A binder for this site on the methylated-DNA-(protein)-cysteine S-methyltransferase of Candidatus Koribacter versatilis has to solve a mixed chemical problem. One helix presents greasy side chains interleaved with charged and polar ones, and the neighbouring loops add more nonpolar surface. Covering the greasy parts releases water, but burying a charge without a partner is costly. The binder here is a nanobody, numbered sequentially along its chain rather than by an antibody scheme. All structures and effects on binding are computed, judged from a modelled interface rather than measured.

Target sequence: MRYATHVPKTDKNLFKEFLAQIRRIPRGKVATYGDVAYAAGYPGYARQVAWALHGGGGSVPWQRVVGSEGKILLTGEHGFEQRMRLQGEGVSFIGLRVDMKTHHFSFFGKKKPAKKKSAAKKR

Starting nanobody: QVQLQESGGGLVQPGGSLRLSCAASGSTFSIYNVGWYRQAPGKQRELVAAIYTDGSAEYADSVKGRFTISRDNAKNTVYLQMNSLKPEDTAVYYCTARRPDSRPSYWGQGTQVTVSS

Predicted complex (target, then binder):
Amino acid sequence: MRYATHVPKTDKNLFKEFLAQIRRIPRGKVATYGDVAYAAGYPGYARQVAWALHGGGGSVPWQRVVGSEGKILLTGEHGFEQRMRLQGEGVSFIGLRVDMKTHHFSFFGKKKPAKKKSAAKKR
Amino acid sequence: QVQLQESGGGLVQPGGSLRLSCAASGSTFSIYNVGWYRQAPGKQRELVAAIYTDGSAEYADSVKGRFTISRDNAKNTVYLQMNSLKPEDTAVYYCTARRPDSRPSYWGQGTQVTVSS
């Protein structure tokens, strides 16, 4: 039996951790939603990174978070804005995707962070 | 620094076609990313299509397969070919241009498209 998920109090702490990792992405570099989740200690939580950006991402360099293989996942005006901001930072594109070979930021230049587990996974 | 003039709007029956033009003066258009936006009465402005400096193009889901954006750098003009028009495409269409590293977006005055029986 599976129940619908909801956002408990621990998700607020989780979102703050995601936003903190996003602040580490330097100008001219990008990371994937999955990279951010993994850097925060929550591998497999890429969708929750997107939720954190939706709810509170205005204070972080949200434009530096992209989908797998550098895909811009936001659509319409928000996707257009994301591309404009990245190009203004000197980020190059191959078609509609960020050139990840050049611009991918690694959170783990030395080692991976320890895994963290918040409340129950997926609800 | 760049001035944009849209043209090609008008009244058309459902299923018809129109071609909008966005002509630029005052600067070379090829260094700009160009977007077409539309705004219907009482609705928020929405991006319809964009063409980037490298020639790649992007479309709103509501117009994919019906609209095509293109650029003719020799004529300093961007086009929006609109096919299979529907009443919900009725709006004022605006051309906008923005350099990747520039803060101001430049906007045209808009051209009315009306799709009506």

The target's helix contributes Glu77, Phe80, Glu81, Arg83, Met84, Gln87 and Gly88, and its loops contribute Gly76, Phe93, Gly95 and Leu96. In the starting model, the nanobody's Asn33, Leu47, Ala50 and Tyr52 surround the target's Phe80. Salt bridges join the nanobody's Arg45, Asp54 and Arg98 to the target's Glu77, Arg83 and Glu81, respectively. Each round changes the nanobody and compares the result with the reference, the best design up to that point.

## Round 1: position 56

Ser56Ala leaves predicted affinity about the same. In CDR2, the serine rests against the target's Gly95, and alanine keeps that contact while also touching Leu96. The hydroxyl therefore seems dispensable, though the added nonpolar contact brings no clear gain. The starting design remains the reference.

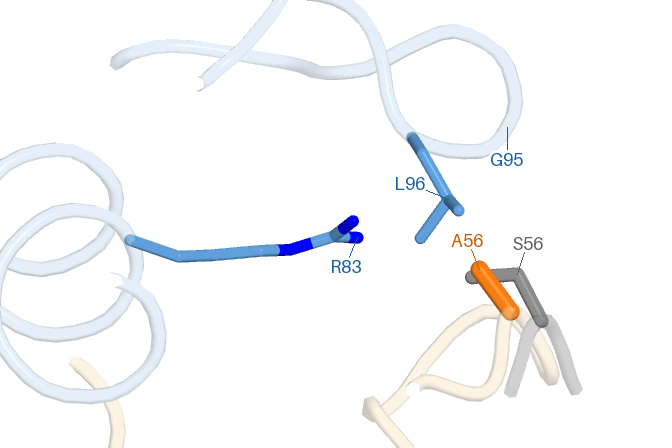
Ser56Ala near the target's Arg83, Gly95 and Leu96, with the old side chain in gray, the new one in orange and target residues in blue. Only one of the repeated predictions is pictured each time, with dashes for its possible hydrogen bonds; some don't hold up in repeat predictions, and the text doesn't count them.

## Round 2: position 101

Asp101Gly is predicted to boost binding. The aspartate in CDR3 only grazes the target's Gly88, whereas the glycine forms a backbone-to-backbone hydrogen bond with the target's Met84. Glycine can adopt backbone angles that other residues find costly, which may let the loop settle closer to the helix. Shedding an unpaired charge could also help. This variant becomes the reference.

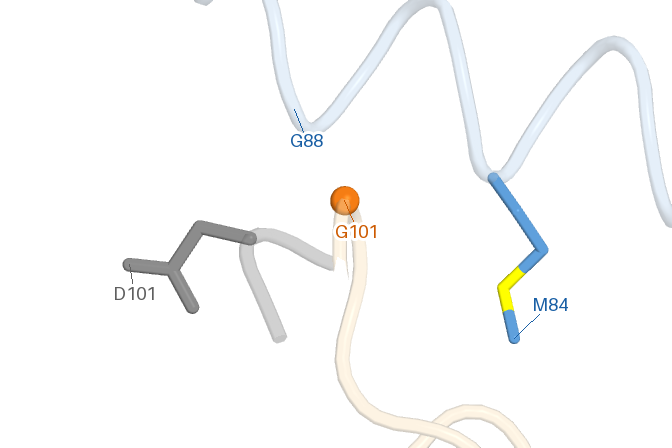
Asp101Gly beside the target's Met84 and Gly88.

## Round 3: position 98

With Arg98Asp, predicted affinity decreases sharply. The CDR3 arginine does double duty, pairing with the target's Glu81 while lying against Met84. The variant cannot be placed reliably on the target, so its contacts are unknown. Aspartate is much shorter and would bring a negative charge toward a glutamate, which plausibly spoils both interactions. Arg98 stays.

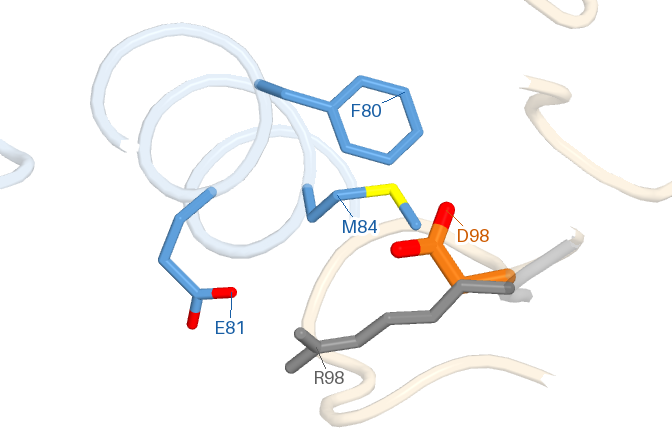
Arg98Asp laid onto the earlier design's pose, with the target's Phe80, Glu81 and Met84.

## Round 4: position 56

Ser56Phe is predicted to diminish binding greatly. Serine fits against the target's Gly95, but with phenylalanine no dependable complex emerges. A glycine lets a neighbour come right up to the backbone, and the likely reading is that this gap holds serine or alanine but not an aromatic ring. The reference is unchanged.

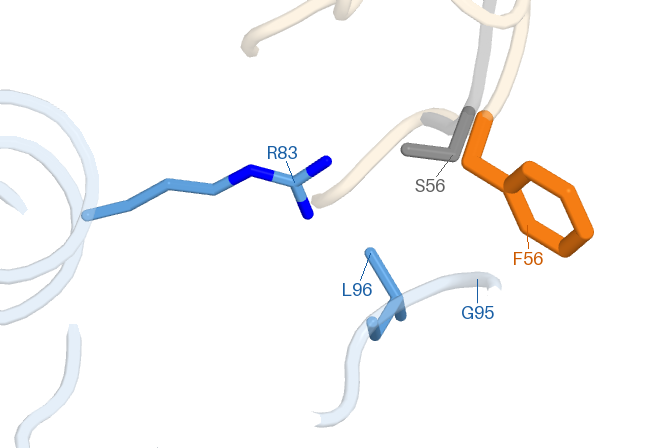
Ser56Phe next to the target's Arg83, Gly95 and Leu96.

## Round 5: position 98

Arg98His brings a large decrease in predicted affinity. The binding geometry becomes uncertain, with no assurance of arginine's salt bridge to the target's Glu81 or its contact with Met84. Histidine is shorter and mostly neutral at physiological pH. Taken with aspartate, it suggests that avoiding repulsion is not enough: the position seems to need reach and positive charge. The change is dropped.

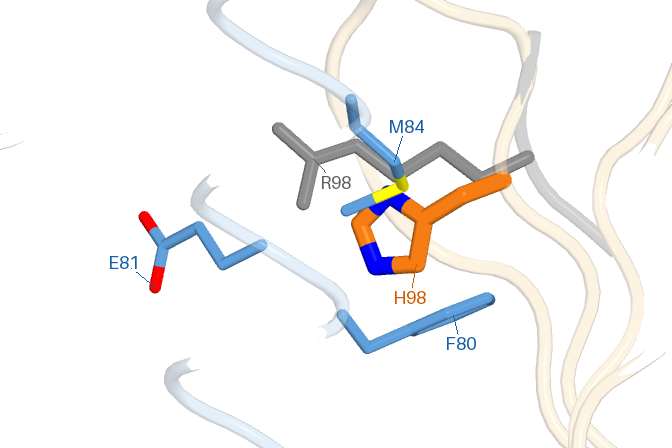
Arg98His with the target's Phe80, Glu81 and Met84.

## Round 6: position 52

Predicted affinity decreases steeply with Tyr52Phe. The CDR2 tyrosine nestles among the target's Phe80, Arg83 and Leu96, and the variant has no well-defined placement. Only a hydroxyl is removed, yet no hydrogen bond from it is evident in the reference, so the contacts do not explain the size of the loss. Even a conservative change can matter, and Tyr52 is kept.

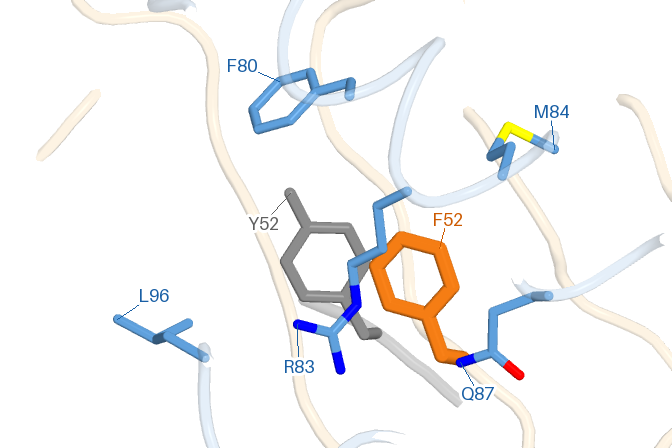
Tyr52Phe among the target's Phe80, Arg83, Met84, Gln87 and Leu96.

## Round 7: position 52

Tyr52Lys is also predicted to diminish binding severely, and the model cannot settle on a bound arrangement. Lysine offers no flat face to the target's Phe80 and Leu96, and it would put a positive charge near Arg83. Both may contribute, but phenylalanine has neither drawback and also fares badly, so the preference appears specific to tyrosine. The reference stands.

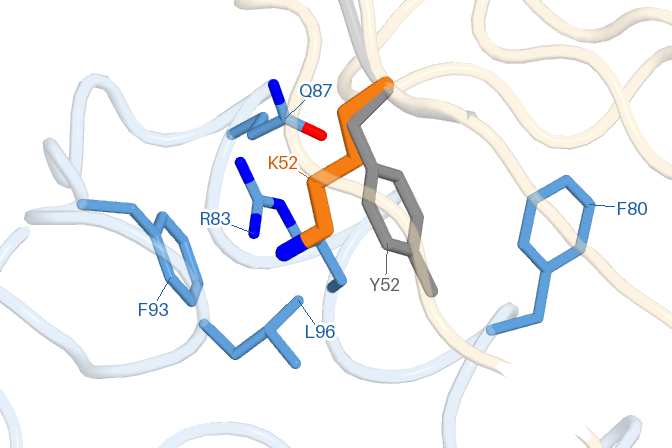
Tyr52Lys overlaid on the earlier design's pose, near the target's Phe80, Arg83, Gln87, Phe93 and Leu96.

## Round 8: position 56

For Ser56Arg, predicted affinity decreases markedly. In place of serine's close approach to the target's Gly95, there is no trustworthy docking at all. The target's nearby Arg83 might repel the new charge, but size is the simpler inference, since it also accounts for uncharged phenylalanine and for the tolerance of alanine. Ser56 remains.

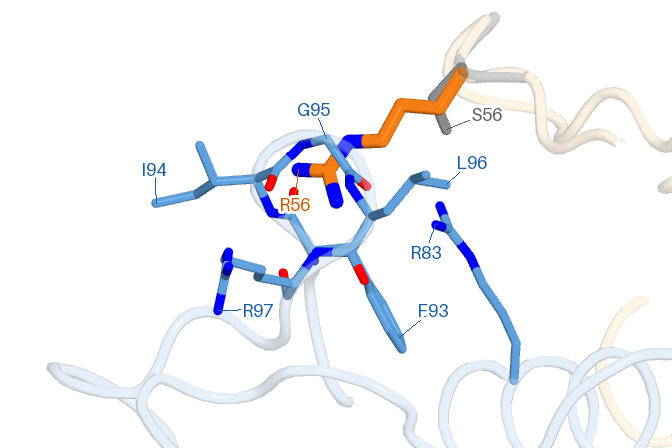
Ser56Arg laid onto the earlier design's pose, beside the target's Arg83 and the stretch from Phe93 to Arg97.

## Round 9: position 58

Glu58Ala is predicted to diminish binding by a wide margin. This glutamate, at the edge of CDR2, leans on the target's Leu96, and the alanine variant cannot be positioned with confidence. Charged side chains have carbon atoms that can cover nonpolar surface, and alanine may be too short to do so. The lost negative charge could matter too, although no salt bridge is seen. The change is not kept.

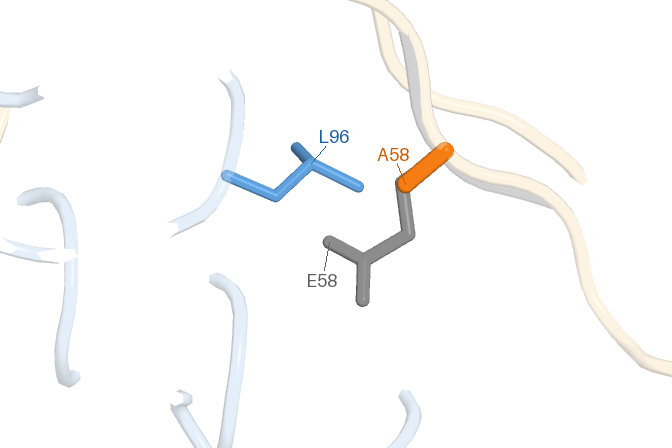
Glu58Ala superimposed on the earlier design's pose, with the target's Leu96.

## Round 10: positions 28, 58 and 103

Predicted affinity increases with Thr28Ile + Glu58Asp + Arg103Lys. Position 28 in CDR1 and position 103 in CDR3 have no lasting contact with the target before or after. Asp58 keeps both the negative charge and the contact with the target's Leu96, while the nanobody's Pro100 gains a contact with Met84. That hints at a small adjustment of CDR3, but no single change can be credited. All three enter the reference.

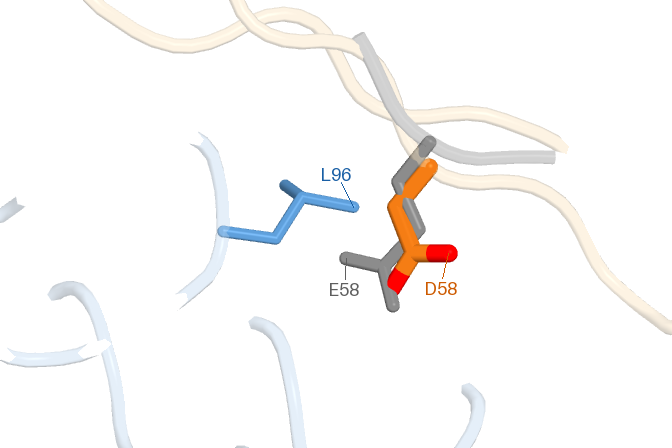
Glu58Asp beside the target's Leu96.

## Round 11: position 104

Pro104Arg is predicted to diminish binding. Neither residue engages the target steadily, yet the nanobody's Pro100 loses its contact with the target's Met84. Proline restricts backbone rotation, so Pro104 may hold CDR3 in a shape that presents the residues that do make contact. The reference keeps its proline.

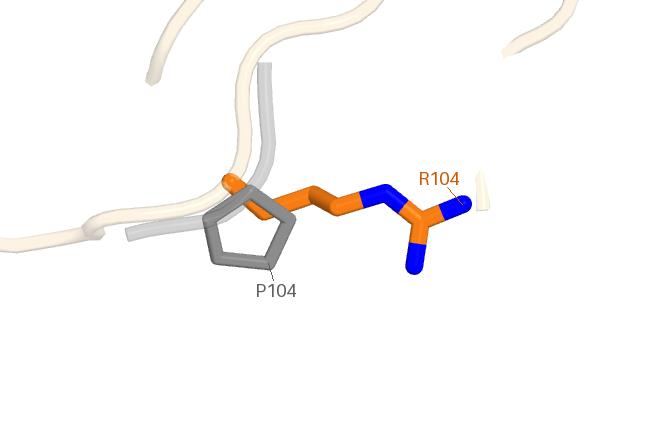
Pro104Arg, with no target residue close enough to be drawn.

## Round 12: position 99

With Arg99Ile, predicted affinity increases. Both side chains merely brush the target's Met84, so the contacts do not account for the gain. One possibility is that isoleucine, which branches close to the backbone, steadies CDR3 between Arg98 and Pro100. This variant is the new reference.

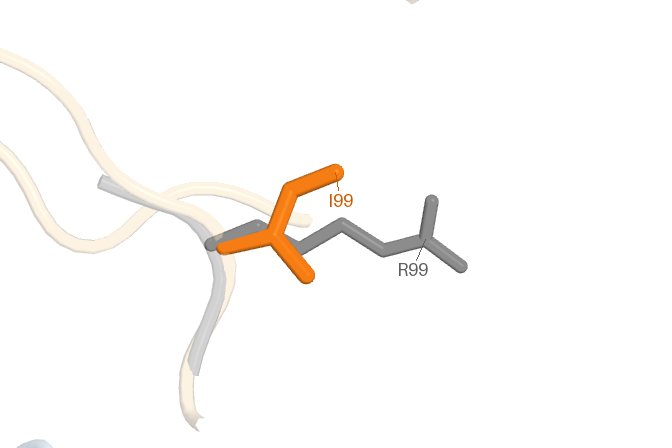
Arg99Ile, with no target residue near enough to appear.

## Round 13: position 100

Pro100Tyr causes a steep decrease in predicted affinity. The proline sits against the target's Met84 and Gln87, while the tyrosine variant yields no reliable bound structure. The change both frees the backbone and puts a large ring where a compact one meets the helix, and either could unseat the loop. Pro100 is retained.

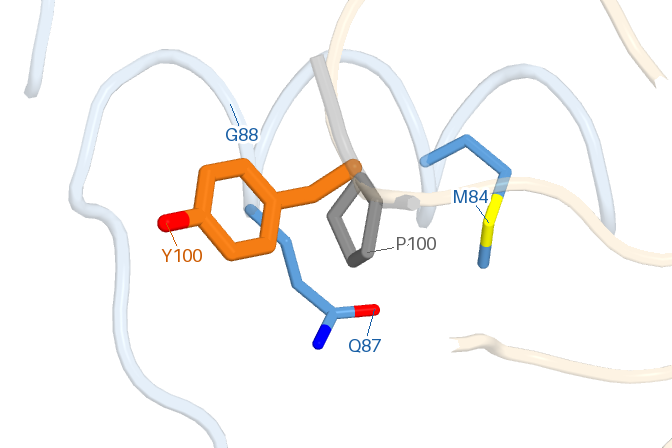
Pro100Tyr with the target's Met84, Gln87 and Gly88.

## Round 14: position 35

Gly35Val is predicted to diminish binding strongly. The glycine, at the end of CDR1, makes only glancing contact with the target's Phe80, and valine makes no steady contact at all. Elsewhere, the nanobody's Asn33 loses the target's Phe80 and its Pro100 loses Met84. Glycine probably leaves room for the phenylalanine ring, so that filling the space pushes the partners out of register. Gly35 stays.

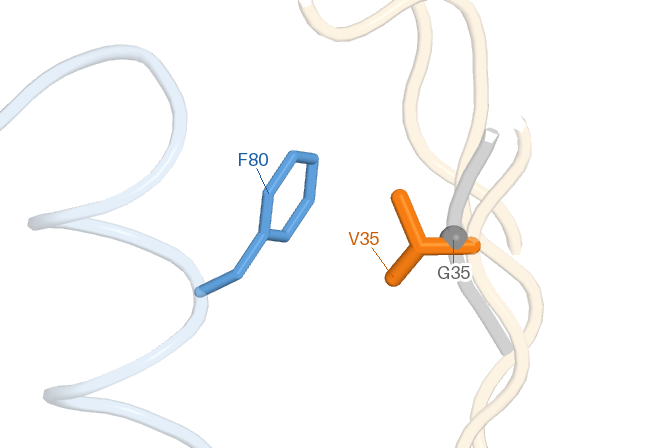
Gly35Val next to the target's Phe80.

## Round 15: positions 50, 54 and 56

Together, Ala50Leu + Asp54Glu + Ser56Glu are predicted to diminish binding heavily. In the reference, these CDR2 residues touch the target's Phe80, pair with Arg83 and rest on Gly95, respectively. The variant's placement is uncertain. Every side chain grows, making crowding a reasonable guess, and position 56 has already proved sensitive to larger residues, but the effects cannot be separated. None is carried forward.

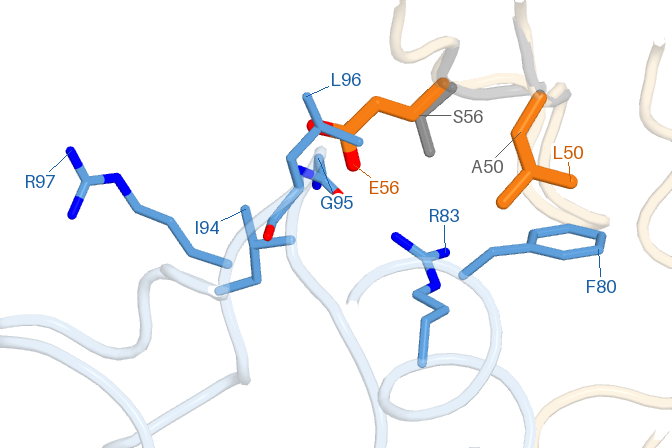
Ser56Glu and Ala50Leu laid onto the earlier design's pose, with the target's Phe80, Arg83 and Ile94 through Arg97.

## Round 16: positions 52, 58 and 99

Predicted affinity decreases greatly for Tyr52His + Asp58His + Ile99Val. No convincing complex replaces the one in which Tyr52 meets the target's Phe80, Arg83 and Leu96, Asp58 meets Leu96, and Ile99 skims Met84. Losing the tyrosine could be enough, given the earlier single changes there, although this round cannot apportion the effect. The reference is unchanged.

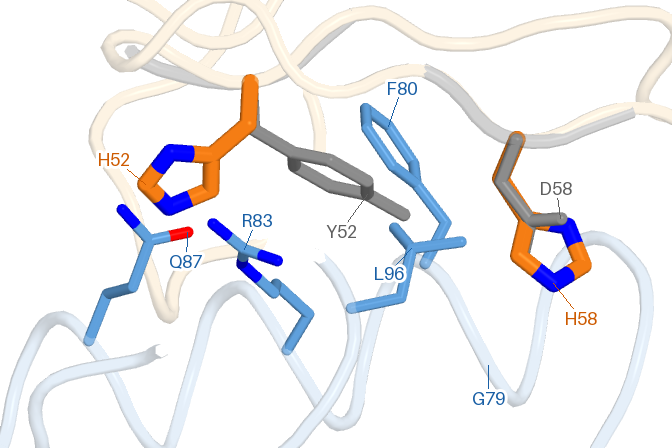
Tyr52His and Asp58His overlaid on the earlier design's pose, near the target's Phe80, Arg83, Gln87 and Leu96.

## Round 17: positions 52, 54 and 58

Tyr52Asp + Asp54Ile + Asp58Arg produces a large decrease in predicted affinity, and the bound arrangement is left undetermined. The set removes the ring beside the target's Phe80, takes away the salt-bridge partner of Arg83 and reverses the charge next to Leu96. The new aspartate at position 52 evidently does not compensate, and any of these changes could contribute. All are discarded.

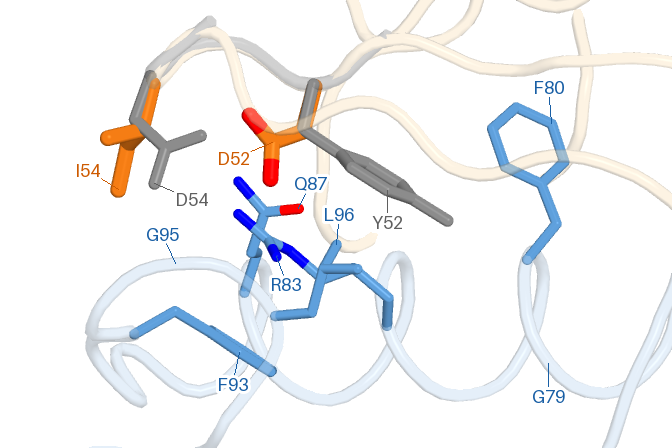
Tyr52Asp and Asp54Ile laid onto the earlier design's pose, with target residues including Phe80, Arg83, Gly95 and Leu96.

## Round 18: positions 50, 52 and 56

Ala50Pro + Tyr52Val + Ser56Leu is predicted to diminish binding drastically. The original residues cover the target's Phe80, Arg83, Gly95 and Leu96, but the variant finds no dependable fit. Proline may distort the strand, valine lacks tyrosine's reach, and leucine may crowd the target's Gly95. Whichever dominates, nonpolar character alone does not seem to satisfy this patch. The reference stands.

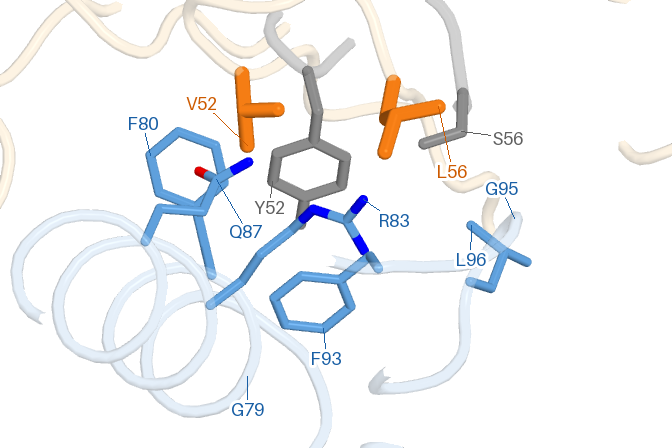
Tyr52Val and Ser56Leu among target residues including Phe80, Arg83, Gly95 and Leu96.

## What the predictions favor

The best design is the reference from round 12, carrying Thr28Ile + Glu58Asp + Arg99Ile + Asp101Gly + Arg103Lys. Its predicted affinity is far higher than that of the start, and its interface is modelled with confidence.

Final nanobody: QVQLQESGGGLVQPGGSLRLSCAASGSIFSIYNVGWYRQAPGKQRELVAAIYTDGSADYADSVKGRFTISRDNAKNTVYLQMNSLKPEDTAVYYCTARIPGSKPSYWGQGTQVTVSS

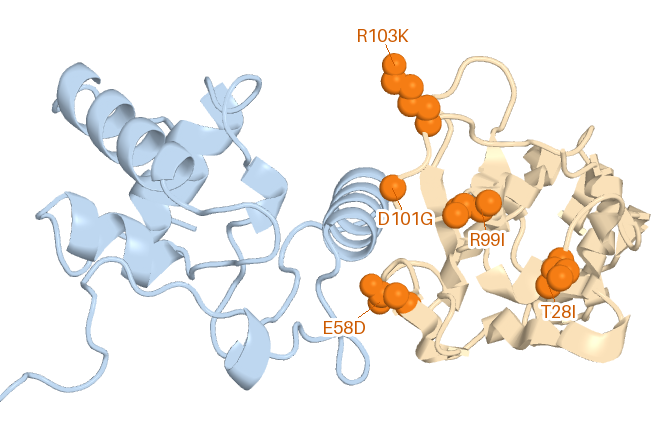
The whole final complex, with the target in pale blue, the nanobody in pale orange and side chains that differ from the start as orange spheres.

The predictions favor a close-fitting pocket around the target's Phe80, lined by the nanobody's Asn33, Leu47, Ala50 and Tyr52, with Gly35 leaving room. Position 52 wants tyrosine, for which even phenylalanine is no substitute. Against the target's Gly95 and Leu96, the preference is for a small residue at position 56 and an acidic one at 58.

Around this core, the favored design answers each charge on the helix. The nanobody's long, positive Arg98 pairs with the target's Glu81, Asp54 with Arg83, and framework Arg45 with Glu77, which Tyr37 also touches. Of these pairings, only Arg98 is tested alone. The nanobody's Asn33 and Thr53 hydrogen-bond to the target's Gln87.

In CDR3, the predictions favor compact Pro100 against the target's Met84 and Gln87, supported by Ile99, Gly101 and Pro104. These neighbours may act through loop shape, since the Gly101 hydrogen bond from round 2 is not among the final design's main contacts. The changes to avoid are added bulk at positions 35, 56 and 100, trimming position 58 to alanine, and replacing Tyr52, Arg98 or Pro104.